# Side-chain replacements in a minibinder for chorismate mutase

The target is chorismate mutase from Gammaproteobacteria.

Target sequence: MADQDQLKALRLRIDSLDEKLLELISERARCAQDAARVKTQTLGEGEAPVFYRPEREAWVLKHIMQLNKGPLDNEEVARLFREIISSCLALEQRLKVAYLGPG

Starting binder: SEEYIREAAELDPAAGEVVRQFIEAYAKDDEEALELLRRAVEAFRSGDEELFDEAADALERKLEGSGPRFFREIMKEFMRRVHGQ

Nothing here was measured: all structures and binding effects are computational predictions.

## Round 1: F22Y

The binder's Phe22, in helix 2, packs against Tyr52 in a target loop. Does F22Y make a better predicted binder?

No, a worse one, with no reliable bound pose. The added hydroxyl may be hard to accommodate in this ring-to-ring contact.

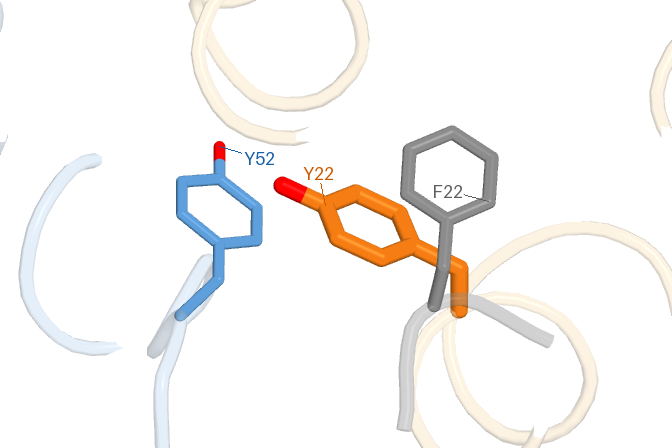
F22Y beside target Tyr52, with the old side chain in gray, the new one in orange and target residues in blue. Dashes in these pictures mark polar contacts in a single prediction; the description keeps to bonds found in a majority of the models.

## Round 2: S66F+E77Q+R81W

In binder helix 5, Ser66 hydrogen-bonds to target Glu57 and rests on Ser86, Glu77 has no steady partner, and Arg81 touches target Pro102. Is this variant a predicted improvement or regression over the parent sequence, the best design so far?

A regression, and its placement is uncertain. Phenylalanine cannot make serine's side-chain hydrogen bond, but any of the three replacements could be responsible.

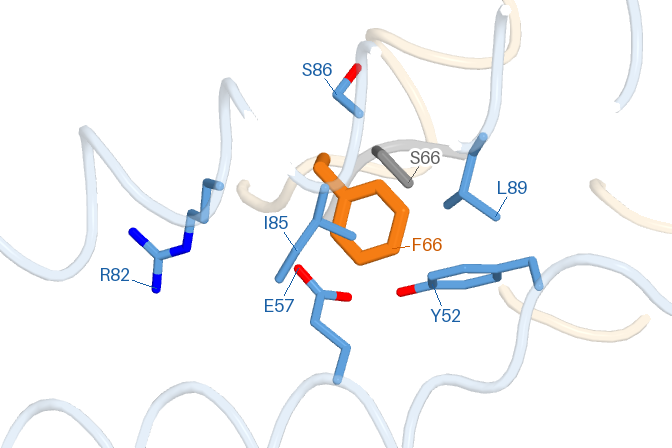
S66F among target Tyr52, Glu57, Arg82, Ile85, Ser86 and Leu89.

## Round 3: F78L

The binder's Phe78, in helix 5, packs against target Val97. Is the predicted effect of F78L on affinity positive, negative or null?

About null, so the parent sequence stays. Leu78 still meets Val97, suggesting that this contact needs no aromatic ring. Elsewhere, binder Ala25 loses target Tyr52, and binder Glu73 loses its salt bridge to Arg94.

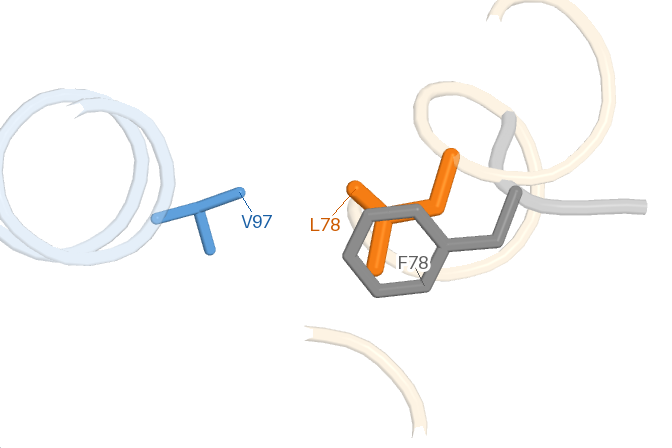
F78L beside target Val97.

## Round 4: V18I+F22Y+G67L

Binder Val18 and Phe22, in helix 2, lie against target Phe51 and Tyr52 respectively, while Gly67 in helix 5 grazes Tyr52. Is this combination a gain, a loss or neutral for predicted binding?

A loss, with no dependable pose. Added bulk may crowd the target's aromatic loop, although F22Y already fares worse alone and could explain the result.

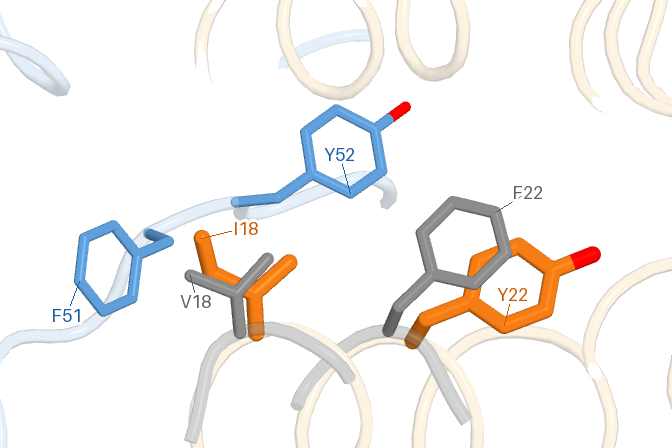
V18I and F22Y beside target Phe51 and Tyr52.

## Round 5: S66Y+R69M+F70S

In helix 5, binder Ser66 hydrogen-bonds to target Glu57, Arg69 forms a salt bridge with Glu83, and Phe70 packs against Phe51, Tyr52, Gln93 and Val97. Are these replacements likely to strengthen binding?

No, they are predicted to be about neutral, and are not kept. The binder shifts: Tyr66 skims target Leu61, Ala78 and Arg82, Met69 packs on Arg82, and Ser70 touches Tyr52 and takes over hydrogen bonding to Glu57.

Binder Val18 and Ile74 gain Tyr52, and Ile74 also reaches Leu89. Meanwhile binder Glu17 leaves Ala48, and Gln21 loses its hydrogen bonds to the target backbone. The gains and losses appear to cancel.

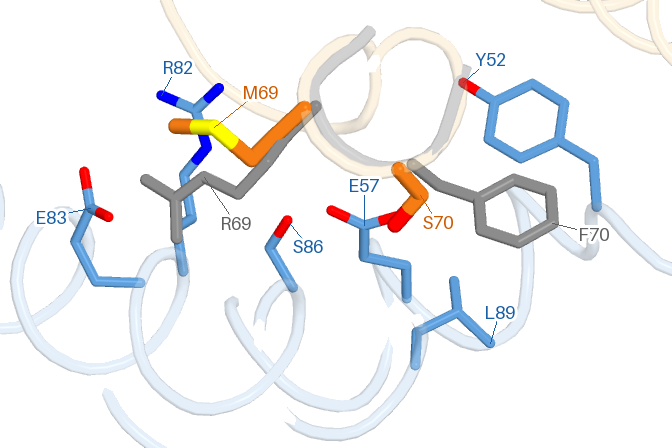
F70S and R69M, with the old binder overlaid on the variant, near target Tyr52, Glu57, Arg82 and Glu83.

## Round 6: E77K

Binder Glu77, in helix 5, makes no consistent target contact. Does reversing its charge with E77K give a better binder in the model?

No, a worse one, lacking a trustworthy pose. Target Arg94 is nearby and may repel the lysine.

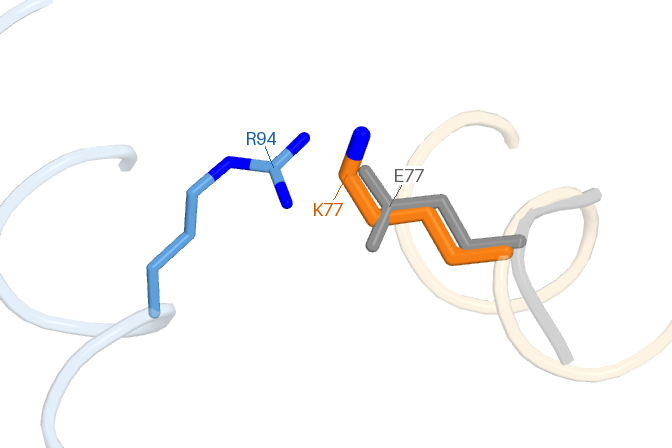
E77K, superposed on the parent's pose, near target Arg94.

## Round 7: F70R

Binder Phe70 sits against target Phe51, Tyr52, Gln93 and Val97. Should F70R be expected to improve on the parent sequence or regress?

It regresses, and the complex becomes uncertain. A long, charged side chain probably suits this largely nonpolar patch poorly.

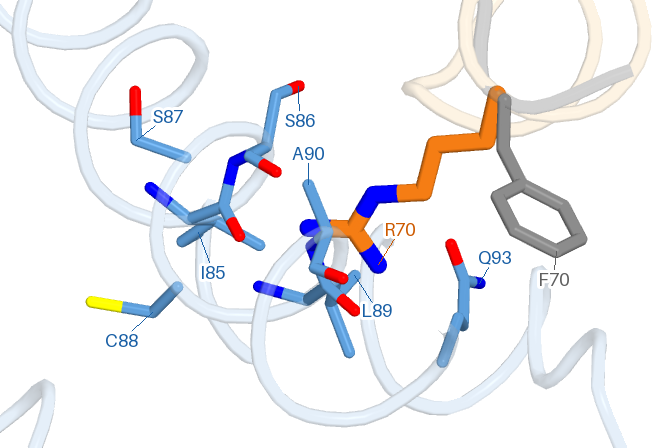
F70R, superposed on the parent's pose, near target Ser86, Leu89, Ala90 and Gln93.

## Round 8: E73D

Binder Glu73, in helix 5, forms a salt bridge with target Arg94. Is the computed effect of E73D on affinity positive, negative or null?

Roughly null, and the parent sequence stands. The shorter Asp73 keeps the charge but only brushes Arg94, so a close salt bridge seems dispensable.

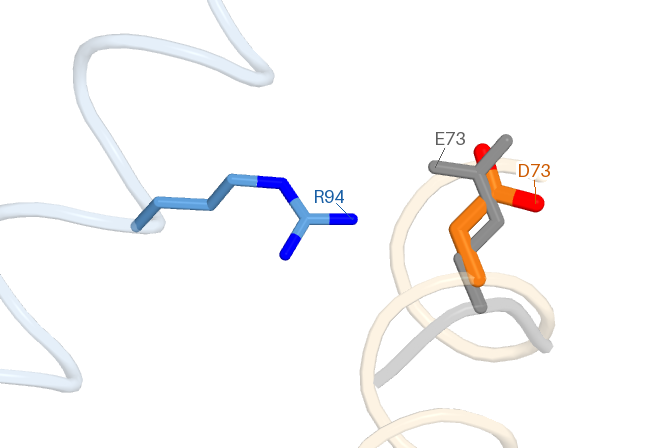
E73D beside target Arg94.

## Round 9: P13H

Binder Pro13, in helix 2, touches Gly103 at the target's C-terminus. Does P13H count as a predicted gain, a loss or neutral?

A gain, and this variant becomes the parent sequence. His13 only grazes target Leu100, while binder Val18 adds contact with Tyr52. A small adjustment along helix 2 may help, but histidine's own contact explains little.

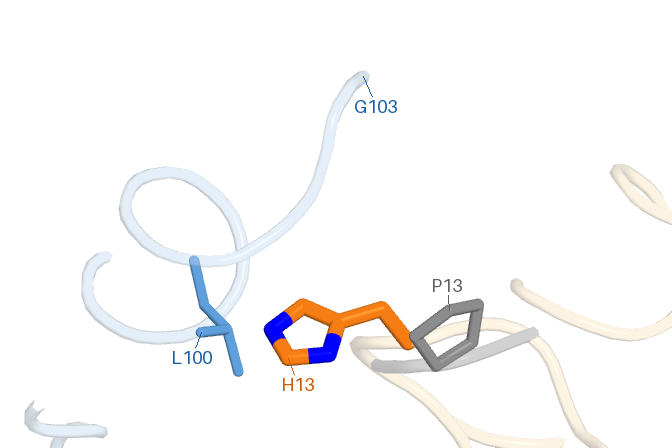
P13H near target Leu100 and Gly103.

## Round 10: E64H

Glu64 lies in a binder loop, without a regular target partner. Is E64H likely to strengthen binding?

No, it is predicted to weaken it, leaving no reliable pose. Removing a negative charge near target Arg82 may cost some longer-range attraction.

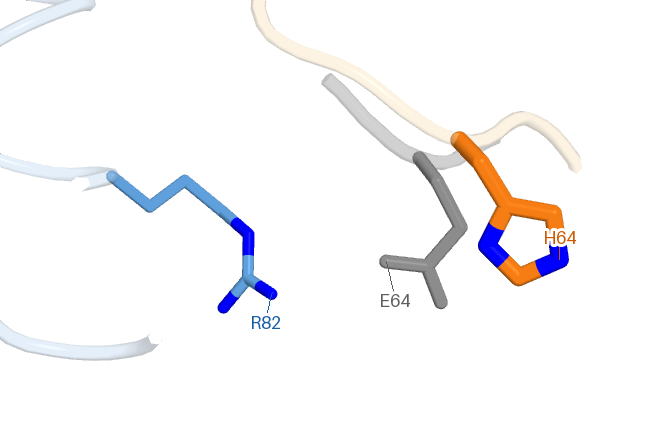
E64H near target Arg82.

## Round 11: V18I

Binder Val18 now packs against both Phe51 and Tyr52 of the target. Does V18I alone make a better predicted binder?

No, a far worse one, which cannot be placed with confidence. With the surrounding side chains unchanged, there may be no room for an extra carbon.

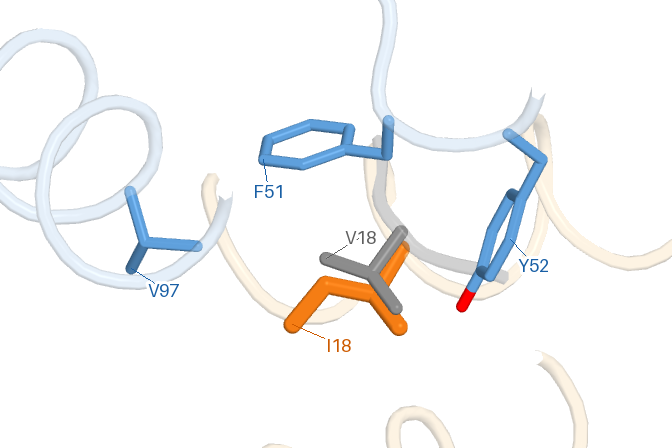
V18I, superposed on the parent's pose, beside target Phe51, Tyr52 and Val97.

## Round 12: D12S

Asp12, in the binder loop before helix 2, has no lasting target contact. For modelled binding, is D12S an improvement or a regression?

A large regression, with the pose in doubt. Contacts do not explain it; aspartate may help stabilize the start of the helix.

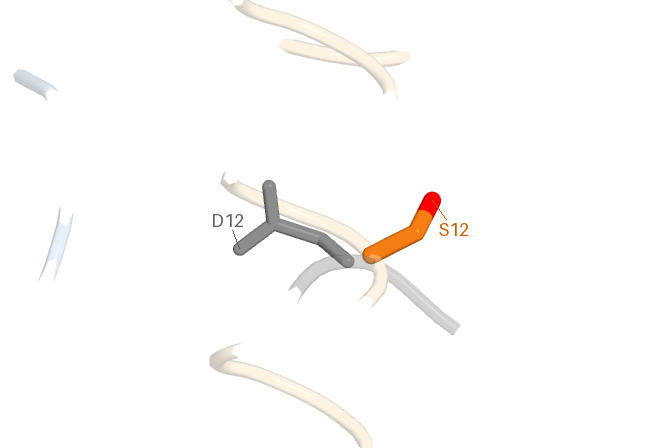
D12S, superposed on the parent's pose, with no target residue close enough to draw.

## Round 13: E64P

The binder's loop residue Glu64 still has no steady partner on the target. Is the predicted effect of E64P positive, negative or null?

Strongly negative, with no convincing pose. Like histidine, proline removes the negative charge, and it may also force an awkward shape on the loop.

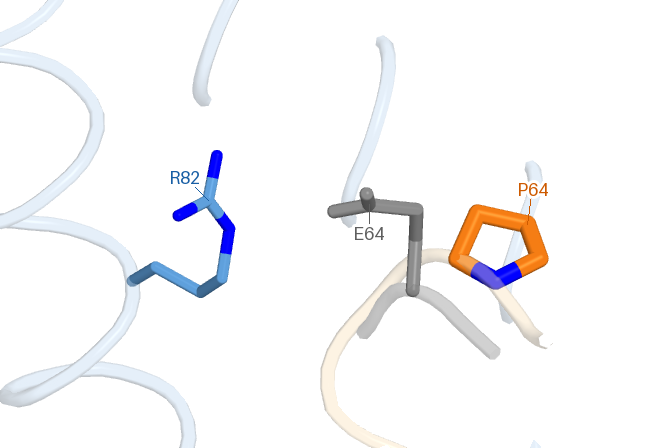
E64P near target Arg82.

## Round 14: V18I+F70L+I74A

Binder Val18 and Phe70 both pack against target Phe51 and Tyr52, and Phe70 also meets Gln93. Ile74, in helix 5, rests on target Val97. Is this combination a gain, a loss or neutral for predicted binding?

A large gain, and all three replacements enter the parent sequence. Ile18 keeps the aromatic contacts. Leu70 lies along the target helix at Leu89, Ala90 and Gln93, with a backbone hydrogen bond to Gln93, which Ala74 just touches. Binder Ser66 gains a hydrogen bond to Ser86, while Ala25 loses Tyr52 and Glu77 loses a salt bridge it has in the parent with Arg94.

Since V18I alone fares far worse, the smaller residues at 70 and 74 plausibly make room for it or let helix 5 settle better. Their separate contributions are unknown.

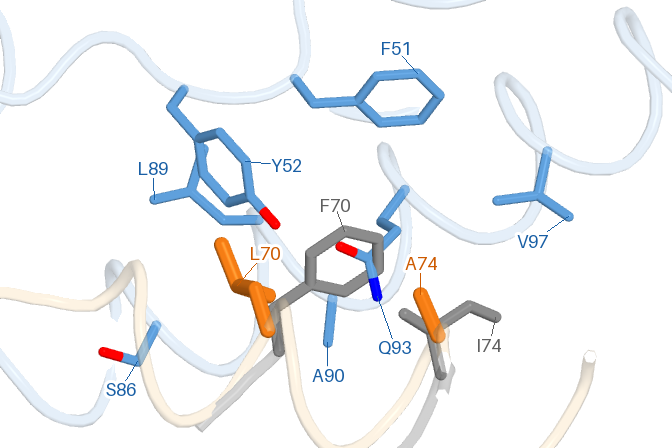
F70L and I74A among target Phe51, Tyr52, Leu89, Ala90, Gln93 and Val97.

## Round 15: H13P

In the current parent sequence, binder His13 packs against target Leu100 and Gly103. Is returning to proline with H13P likely to strengthen binding?

Yes, the model says so, and the replacement is kept. Pro13 has no steady target contact. Binder Ala25 regains Tyr52, while Arg81 loses Pro102. This reverses the preference in round 9, so the better residue here seems to depend on how the rest of the interface sits.

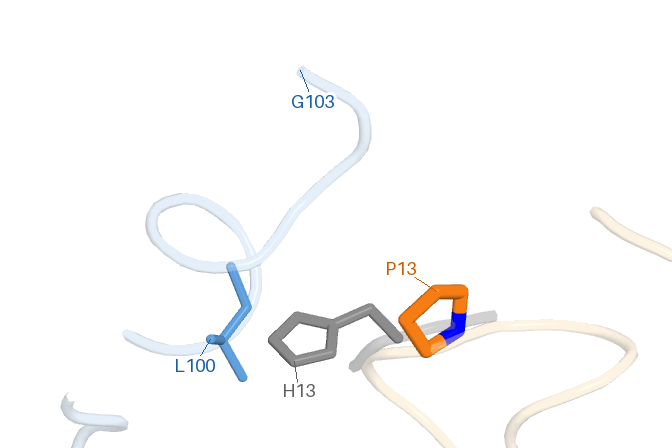
H13P near target Leu100 and Gly103.

## Round 16: R69Q

Binder Arg69 forms a salt bridge with target Glu83. Does R69Q make a better predicted binder?

No, a much worse one, without a reliable pose. Neutral glutamine cannot supply the charge pairing, which probably anchors this arrangement. Methionine is tolerated here in round 5, but alongside other replacements and in a shifted pose.

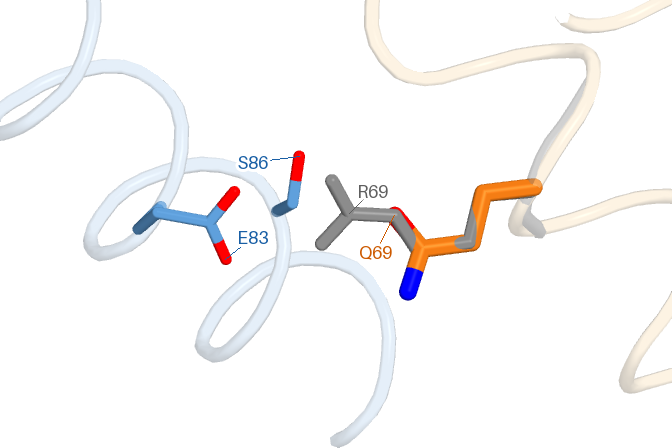
R69Q, superposed on the parent's pose, near target Glu83 and Ser86.

## Round 17: A25L

Binder Ala25, in helix 2, fits against target Tyr52 and Pro54. Is A25L an expected improvement or regression over the parent sequence?

A large regression, and the binder's position becomes uncertain. Leucine is probably too bulky where the helix approaches the target so closely.

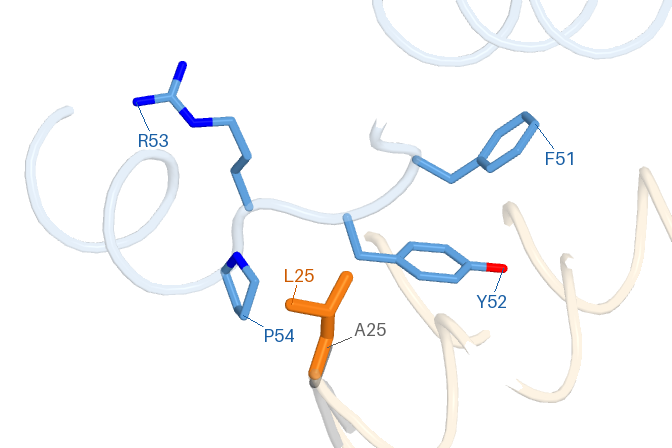
A25L, superposed on the parent's pose, beside target Phe51, Tyr52, Arg53 and Pro54.

## Round 18: F71T

Binder Phe71, in helix 5, makes only glancing contact with target Tyr52. Is the computed effect of F71T on affinity positive, negative or null?

Strongly negative, with no dependable pose. So light a contact hardly explains the drop; the ring may instead support the binder's own core.

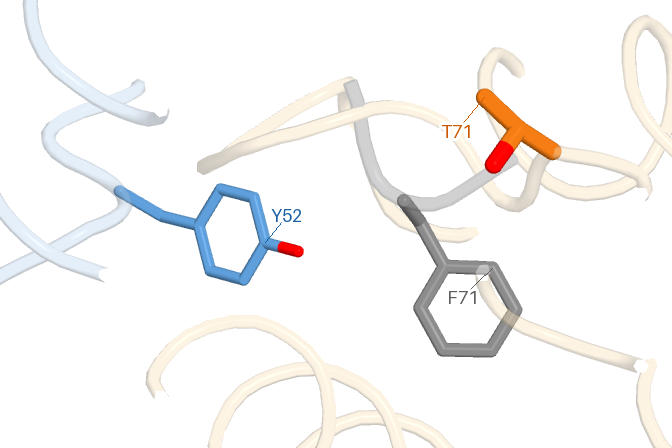
F71T, superposed on the parent's pose, near target Tyr52.

## The resulting design

The best design overall comes from round 15 and differs from the start by V18I+F70L+I74A. It is predicted to bind far better than the starting binder, with a confidently modelled interface.

Final binder: SEEYIREAAELDPAAGEIVRQFIEAYAKDDEEALELLRRAVEAFRSGDEELFDEAADALERKLEGSGPRLFREAMKEFMRRVHGQ

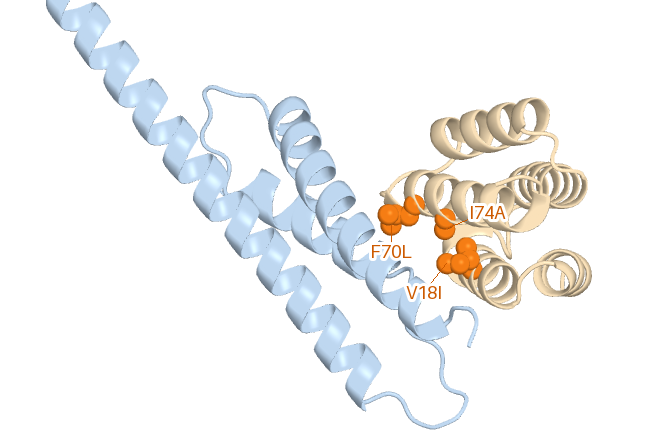
The whole final complex, with the target in pale blue, the binder in pale orange and side chains that differ from the start as orange spheres.

## What this target wants

The predictions favor close, mostly nonpolar packing around the target's Phe51, Tyr52 and Pro54. Binder helix 2 supplies Ile18, Phe22, a small Ala25 and Tyr26, while Gln21 hydrogen-bonds to the target backbone at Pro49 and Phe51.

On binder helix 5, they favor Leu70 against target Tyr52, Leu89, Ala90 and Gln93, adopted together with Ala74 and Ile18. Binder Ser66 hydrogen-bonds to Glu57 and Ser86, and a positive Arg69 pairs with Glu83. Earlier rounds suggest some latitude at binder position 73, where either acid serves opposite Arg94, and at 78, where phenylalanine or leucine covers Val97.

The predictions disfavor tyrosine at binder position 22, bulk at 25, glutamine at 69, arginine at 70, lysine at 77, and isoleucine at 18 on its own. They also favor retaining the binder's Asp12, Glu64 and Phe71, even though these make little or no direct contact with the target.